# Mutations in a minibinder directed at a Comamonadaceae cellulose synthase

Target, cellulose synthase from Comamonadaceae (possibly a single domain): MQSILQILVVNTKEGTSKKSGQPYKIPEAQCVLINDDGTVAAVGVLVIPKQLEEVAKPGTYTGAFALEAASFGENQGRIVAKLVGLTPLPPKGGKPQPSAAGA

Starting minibinder, 84 residues: GKYSFMELLSLVAKKITNSKDMQIAIKIIVPMAKDYNAIRRLEKKYKKEKDKKKKKKIKKEKKIAEKEFEKYAKILLKLIKRSQ

Co-folded model of the target and the binder:
Amino acid sequence: MQSILQILVVNTKEGTSKKSGQPYKIPEAQCVLINDDGTVAAVGVLVIPKQLEEVAKPGTYTGAFALEAASFGENQGRIVAKLVGLTPLPPKGGKPQPSAAGA
Amino acid sequence: GKYSFMELLSLVAKKITNSKDMQIAIKIIVPMAKDYNAIRRLEKKYKKEKDKKKKKKIKKEKKIAEKEFEKYAKILLKLIKRSQ
């Protein structure tokens, strides 16, 4: 599932786990999510998964989402959308190339 | 309109670097997004409407949303300039 995503800022939520005593860092993106028709679907926050931390900077993207059950927090156990991919718009490093074949 | 919402979002992302100003910007962006959506919906409704009286009412409603959007856009631009 893909949508246009404007990342405004990435903030890191951090602290020390009371349970394990270990430090934690959770990067979160403040975003505007855009519908296919160009209207705004949401202004909100997305947790940035570890594999996307180097890519997730302020900018415009095609965001890829997967449905899953939330593991913790207020929504624990509920099916939510999780960010699983980011493709910058326009694509970095050259001429625009269609990735439509990325079936 | 005078101000592109998508360009303003890009400017916020590029120019606002401190956390406090970004939080203020996001609070402004929320109602701006609602106005932006209303304007786009009313544009589509205007195109499809054939009744002259109804078209005029739609145009009036759109103008109100545009005025509110522009008010927020000016505030957002001041914040962007202050932050850079």

The site comprised a largely hydrophobic strand surface, including target Leu8, Val9, Val32, Ile34 and Val43 alongside the polar Gln6 and Gln30, and a target loop running from Asp37 to Val40. Binder helix 1 met the strands through Met6, Leu9 and Ala13, and the loop through Phe5. Helix 2 crossed the strands with Met22, Ile26, Ile29 and Val30, then followed the loop with Ala33, Tyr36, Asn37, Arg40 and Lys44.

All structures and binding effects described here were computed, and none was measured. Each trial introduced mutations into the template, meaning the best binder design up to that point, and was compared with it.

## The loop-facing side of helix 2, and helix 3

In trial 1, Ser10 to Tyr, Val30 to Ile, Tyr36 to Val and Asn37 to Ala made the binder far inferior to the template in predicted binding. The variant could not be placed reliably on the target. In the template, binder Tyr36 and Asn37 hydrogen-bonded to the backbone of target Gly38 and Val40, respectively. Val and Ala side chains cannot form such bonds, which may have contributed, although the four mutations were not separated.

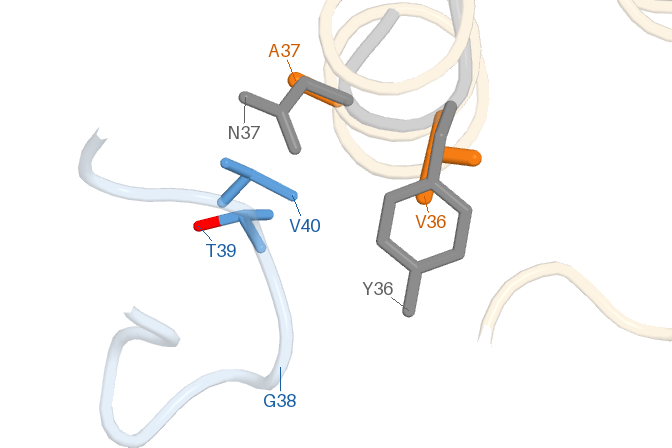
Tyr36 to Val and Asn37 to Ala, overlaid on the template pose near target Gly38, Thr39 and Val40, with old side chains gray, new ones orange and target residues blue. Only one of the repeated predictions is pictured each time, with dashes for its possible hydrogen bonds; the text counts only contacts that most of the models share.

Trial 2 introduced Ala13 to Arg, Ala33 to Tyr, Asn37 to Phe and Lys44 to Gln, and the result was a steep decline in predicted binding. No dependable complex emerged. Binder Ala13 and Ala33 had rested against target Leu8 and Val40, where much larger side chains might not fit. The mutations also removed the hydrogen-bonding amide of binder Asn37 and the charge with which Lys44 formed a salt bridge to target Asp37.

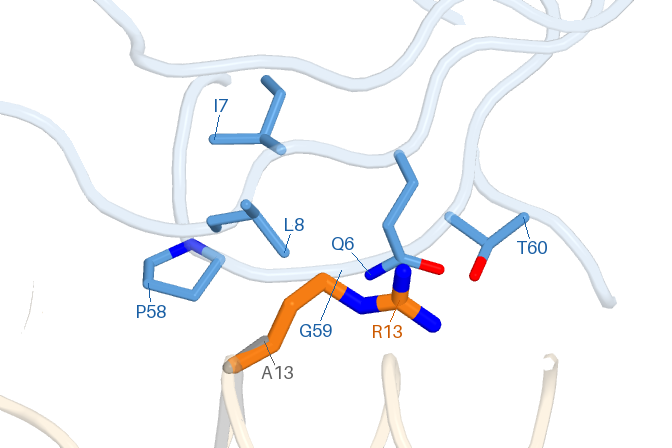
Ala13 to Arg, overlaid on the template pose near target Gln6, Leu8, Pro58 and Thr60.

With Phe69 to Tyr in trial 3, predicted affinity improved over the template. This helix 3 position made no persistent contact with the target before or after gaining its hydroxyl group. Elsewhere, binder Ile26 acquired a contact with target Leu8. A subtle adjustment of the helices is conceivable, but the contacts did not establish the cause. The variant became the template, and Tyr69 was carried forward.

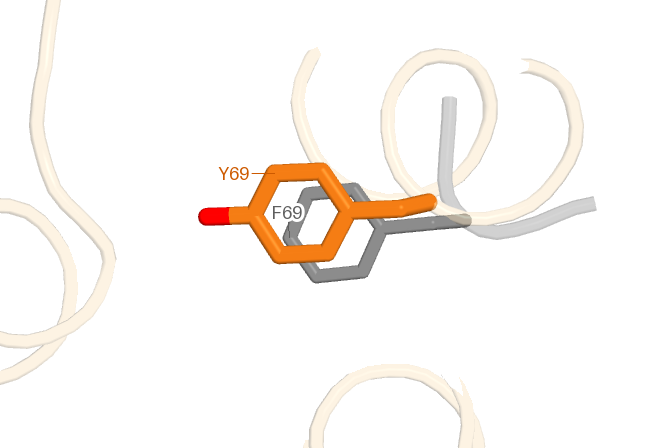
Phe69 to Tyr, with no target residue near enough to be drawn.

## Helices 1 and 2 across the strands

The trial 4 variant, carrying Leu9 to Ile, Ile26 to Val, Asn37 to Gly and Arg40 to Leu, was predicted to bind much worse, and its position on the target was uncertain. Binder Leu9 had lain against target Gln6 and Val32, and binder Ile26 against target Leu8 and Gln30. Binder Asn37 and Arg40 had hydrogen-bonded to the loop backbone. Reshaped strand packing, lost polar groups and the low helix propensity of Gly were all possible causes.

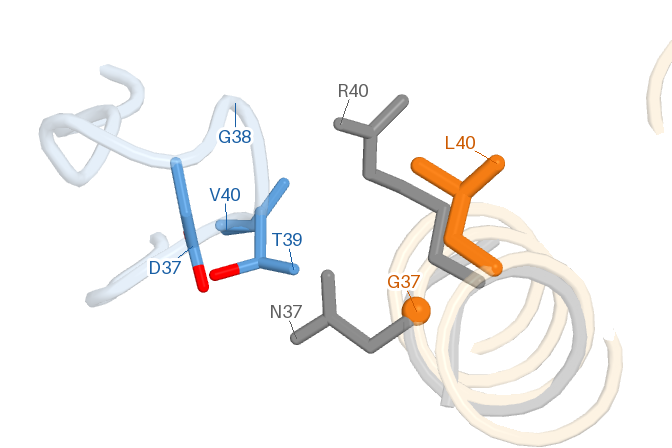
Arg40 to Leu and Asn37 to Gly, overlaid on the template pose beside target Asp37 through Val40.

For the trial 5 combination of Gln23 to Leu, Ile26 to His, Tyr36 to Ser and Arg40 to Asn, the computed strength of binding shrank sharply. No credible binding mode remained. In the template, binder Gln23 hydrogen-bonded to target Gln30, which a Leu side chain cannot do. His placed a polar ring where binder Ile26 had met target Leu8, and the other two mutations shortened side chains that had reached the loop.

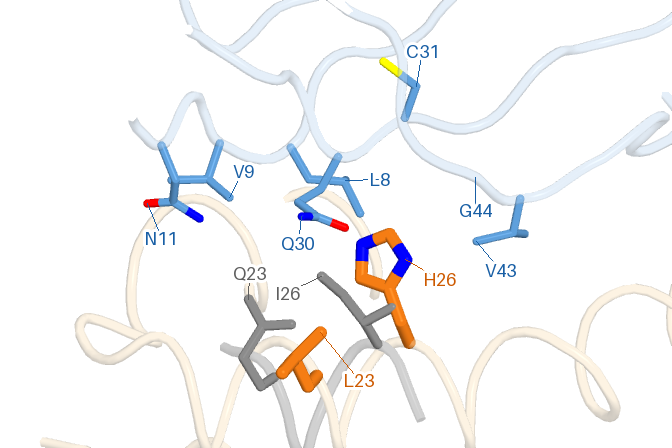
Ile26 to His and Gln23 to Leu, with target Leu8, Val9, Gln30 and Val43.

In trial 6, Val12 to Tyr was expected to lower affinity greatly. Binder Val12 only grazed target Leu8, yet this mutation alone left the complex poorly defined. So slight a contact did not explain the loss; the aromatic ring may have crowded the interface or disturbed the binder's own packing.

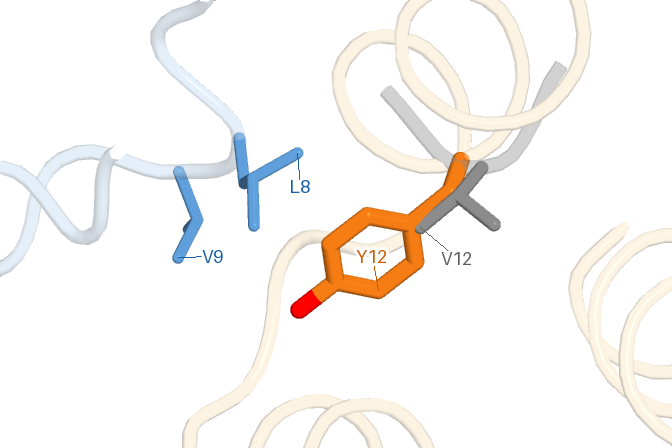
Val12 to Tyr, with target Leu8 and Val9.

In trial 7, Met6 to Asn left the binder far below the template in modelled binding. Binder Met6 had packed against target Ile34, whereas Asn only brushed target Gln6 and Ile34. The binder shifted, its Gln23 losing the hydrogen bond to target Gln30 and its Ile26 parting from target Leu8. The long, nonpolar Met probably helped to seat helix 1 in a way that a short amide could not.

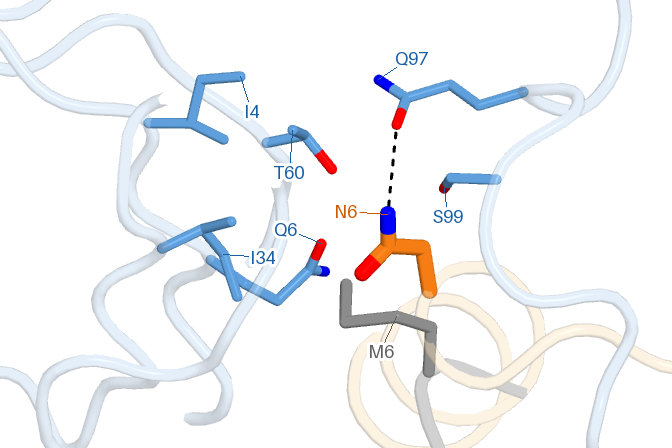
Met6 to Asn, with target Ile4, Gln6, Ile34 and Thr60.

Introducing Ser10 to Gln in trial 8 gave essentially no shift in predicted binding. Binder Ser10 had scarcely reached target Gln6, and the longer Gln formed a hydrogen bond to target Thr60. Such a bond may only repay the cost of displacing water and ordering a flexible side chain. The template kept Ser10.

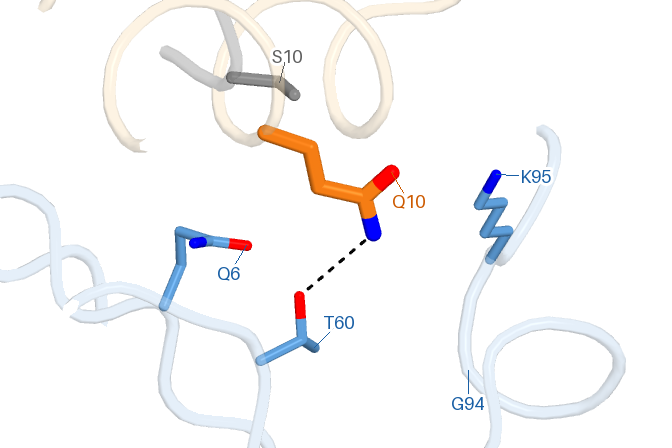
Ser10 to Gln, with target Gln6, Thr60, Gly94 and Lys95.

## Packing around target Val32 and Val40

With Ala33 to Gln in trial 9, predicted affinity was greatly diminished relative to the template. The methyl group of binder Ala33 had sat against target Val40, and with Gln no reliable arrangement of the two chains was found. Helix 2 probably approached the target too closely here to admit a longer, polar side chain.

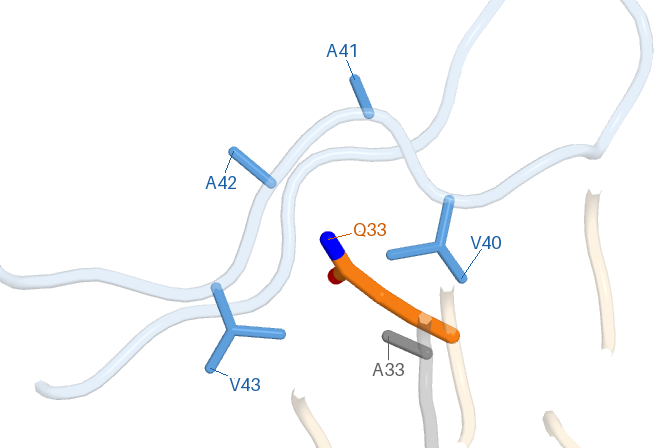
Ala33 to Gln, with target Val40, Ala41, Ala42 and Val43.

The Leu9 to Met variant of trial 10 was predicted to bind about as well as the template. Met kept the contacts with target Gln6 and Val32 and added target Leu8. Binder Phe5 reached target Val32, while binder Met6 exchanged target Ile34 for packing and a backbone hydrogen bond with target Gln6. Binder Ile26 lost its contact with target Leu8. The gains and losses apparently balanced, and Leu9 was retained.

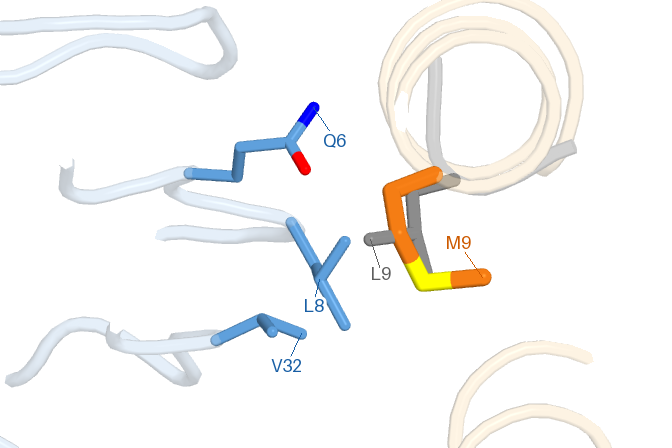
Leu9 to Met, with target Gln6, Leu8 and Val32.

For Leu9 to Phe, Ala13 to Pro, Tyr36 to Phe and Arg40 to Gln in trial 11, modelled binding strength fell steeply. The variant had no trustworthy placement. Pro, which lacks a backbone amide hydrogen, may have distorted helix 1 where binder Ala13 met target Leu8. Phe also added rigid bulk at binder position 9 and, at position 36, lacked the hydroxyl needed to bond to target Gly38.

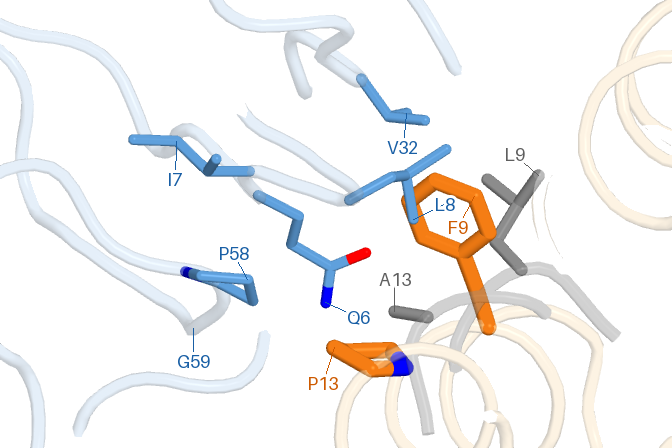
Ala13 to Pro and Leu9 to Phe, with target Gln6, Leu8, Val32 and Pro58.

## The Asp37–Val40 loop and neighboring strands

In trial 12, Arg40 to Val was expected to leave affinity roughly intact. Binder Arg40 had hydrogen-bonded to the backbone of target Asp37 and lain along target Gly38 and Thr39; Val touched only Thr39. The Arg hydrogen bond therefore appeared dispensable, and its loss alone was unlikely to explain trials 4, 5 and 11. The template was unchanged.

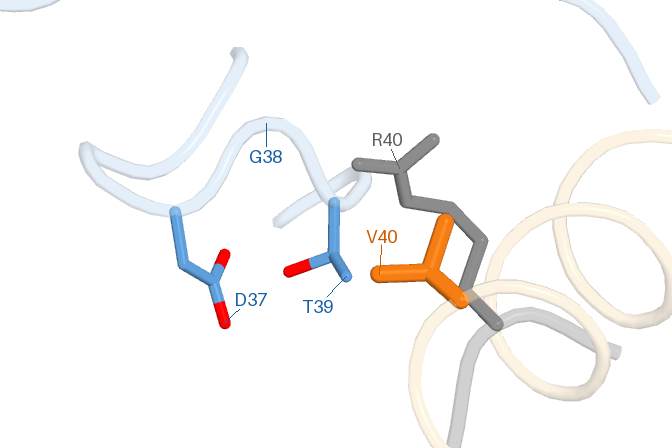
Arg40 to Val, with target Asp37, Gly38 and Thr39.

In trial 13, Tyr36 to Ser made predicted binding far inferior to that of the template. Binder Tyr36 had bonded to the backbone of target Gly38 and leaned on target Val40, whereas Ser made no lasting contact, presumably because it was too short. Binder Ile26 also parted from target Leu8, but this had happened without a net penalty in trial 10, leaving the lost loop contacts as the likelier cause.

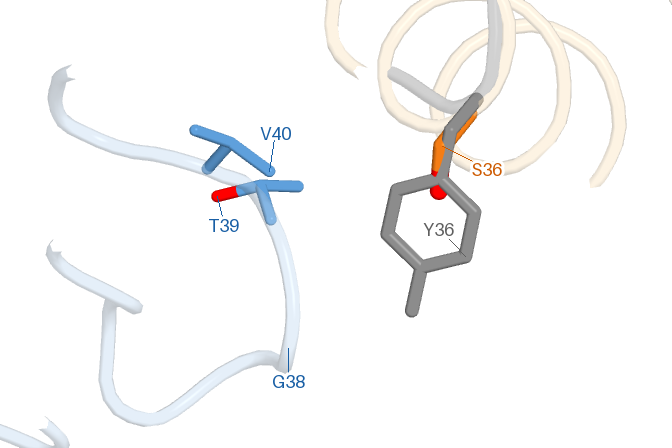
Tyr36 to Ser, with target Gly38, Thr39 and Val40.

Trial 14 introduced Met6 to Lys, Leu9 to Trp, Val30 to Tyr and Asn37 to Leu, giving a large decline in computed binding. No well-defined complex was obtained. Lys brought a charge to the position facing target Ile34, large aromatics replaced the residues facing target Val32 and Val43, and Leu could not reproduce the side-chain hydrogen bond to target Val40. Any of these could have contributed.

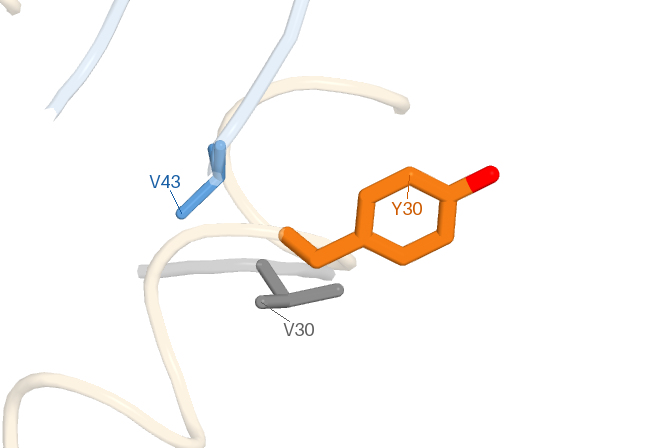
Val30 to Tyr, overlaid on the template pose beside target Val43.

With Ser10 to Glu, Tyr36 to Ser, Ile64 to Lys and Ala73 to Glu in trial 15, predicted affinity was diminished relative to the template. Binder Glu10 hydrogen-bonded to target Thr60, while binder Ser36 again failed to engage the loop. Positions 64 and 73 in helix 3 had no stable target contact before or after. The loss was smaller than with Tyr36 to Ser alone, suggesting partial compensation that could not be assigned to any one mutation.

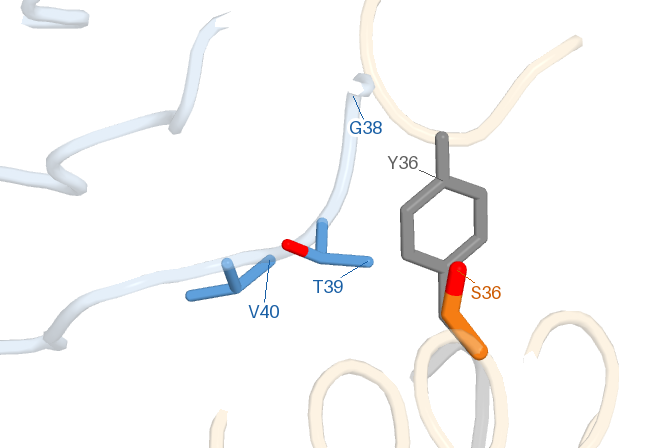
Tyr36 to Ser in the trial 15 variant, with target Gly38, Thr39 and Val40.

The trial 16 variant, with Met6 to Leu, Ala13 to Trp, Gln23 to His and Ile26 to Lys, was predicted to bind far worse. Its orientation on the target was unresolved. Binder Ala13 and Ile26 had both touched target Leu8, so a bulky ring and a charge near that hydrophobic residue were plausible liabilities. The contacts of binder Met6 with target Ile34 and binder Gln23 with target Gln30 may also have suffered.

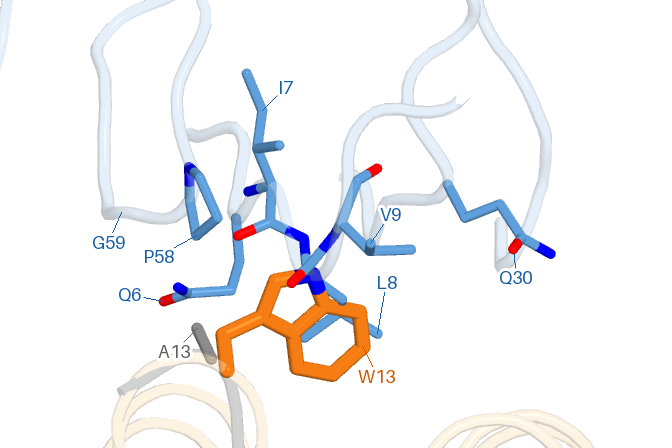
Ala13 to Trp, overlaid on the template pose near target Gln6, Leu8, Gln30 and Pro58.

For Ser10 to Gln, Tyr36 to His, Arg40 to Val and Arg82 to Lys in trial 17, the predicted strength of binding grew. Binder Gln10 hydrogen-bonded to target Thr60. Binder His36 preserved the bond to the target Gly38 backbone without packing against target Val40, and binder Val40 rested on target Thr39. Neither Arg nor Lys at position 82 in helix 3 engaged the target consistently. The mutations at positions 10 and 40 had each been about neutral alone, and the other two were never isolated, so the gain could be credited only to the combination. All four were carried forward.

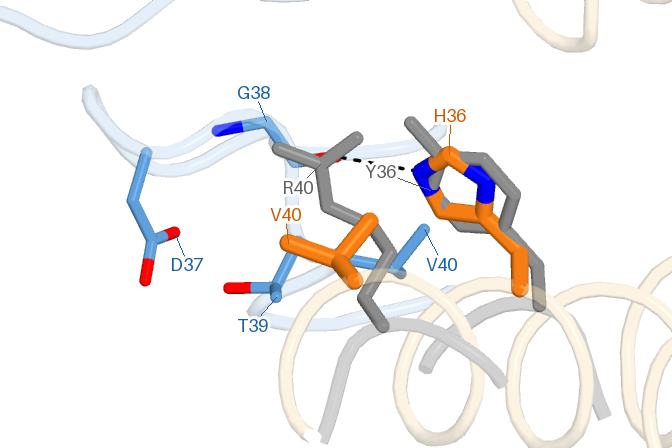
Tyr36 to His and Arg40 to Val, with target Asp37 through Val40.

## The interface as a whole

The trial 17 variant was the best design overall and was predicted to bind better than the starting minibinder, in a confidently modelled complex. It carried Ser10 to Gln, Tyr36 to His, Arg40 to Val, Phe69 to Tyr and Arg82 to Lys.

Final sequence: GKYSFMELLQLVAKKITNSKDMQIAIKIIVPMAKDHNAIVRLEKKYKKEKDKKKKKKIKKEKKIAEKEYEKYAKILLKLIKKSQ

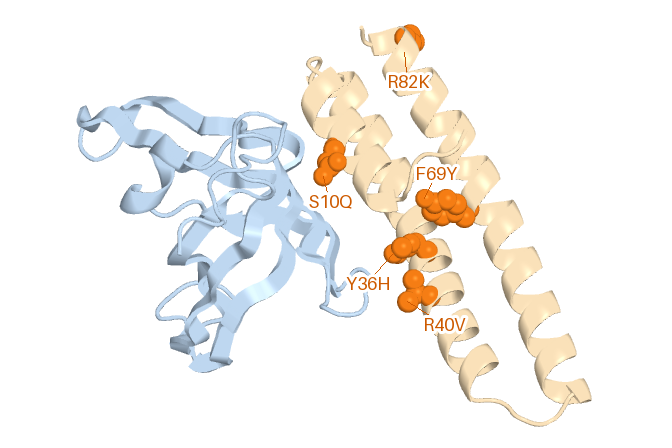
The final complex, with the target pale blue, the binder pale orange and side chains that differ from the starting design shown as orange spheres.

On the target strands, the predictions favored nonpolar coverage: binder Met6 against target Ile34, and Leu or Met at binder position 9 against target Val32. Binder Ala13, Met22 and Ile26 surrounded target Leu8, and binder Val30 met target Val43, although none of these was varied alone. Binder Gln23 and Gln10 supplied hydrogen bonds to target Gln30 and Thr60, the latter with no clear benefit by itself.

At the loop, the predictions favored a small residue at binder position 33 and a side chain at position 36, Tyr or His, able to reach and hydrogen-bond to the target Gly38 backbone. The best design also kept binder Phe5 and Asn37 against target Val40 and binder Lys44 paired with target Asp37; every variant lacking Asn37 fared far worse, though each carried other mutations. Binder position 40 accepted Arg or Val, and away from the interface Tyr was preferred to Phe at position 69. The changes most clearly disfavored were short polar residues at binder positions 6 (Asn) and 36 (Ser), and larger side chains at positions 12 (Tyr) and 33 (Gln).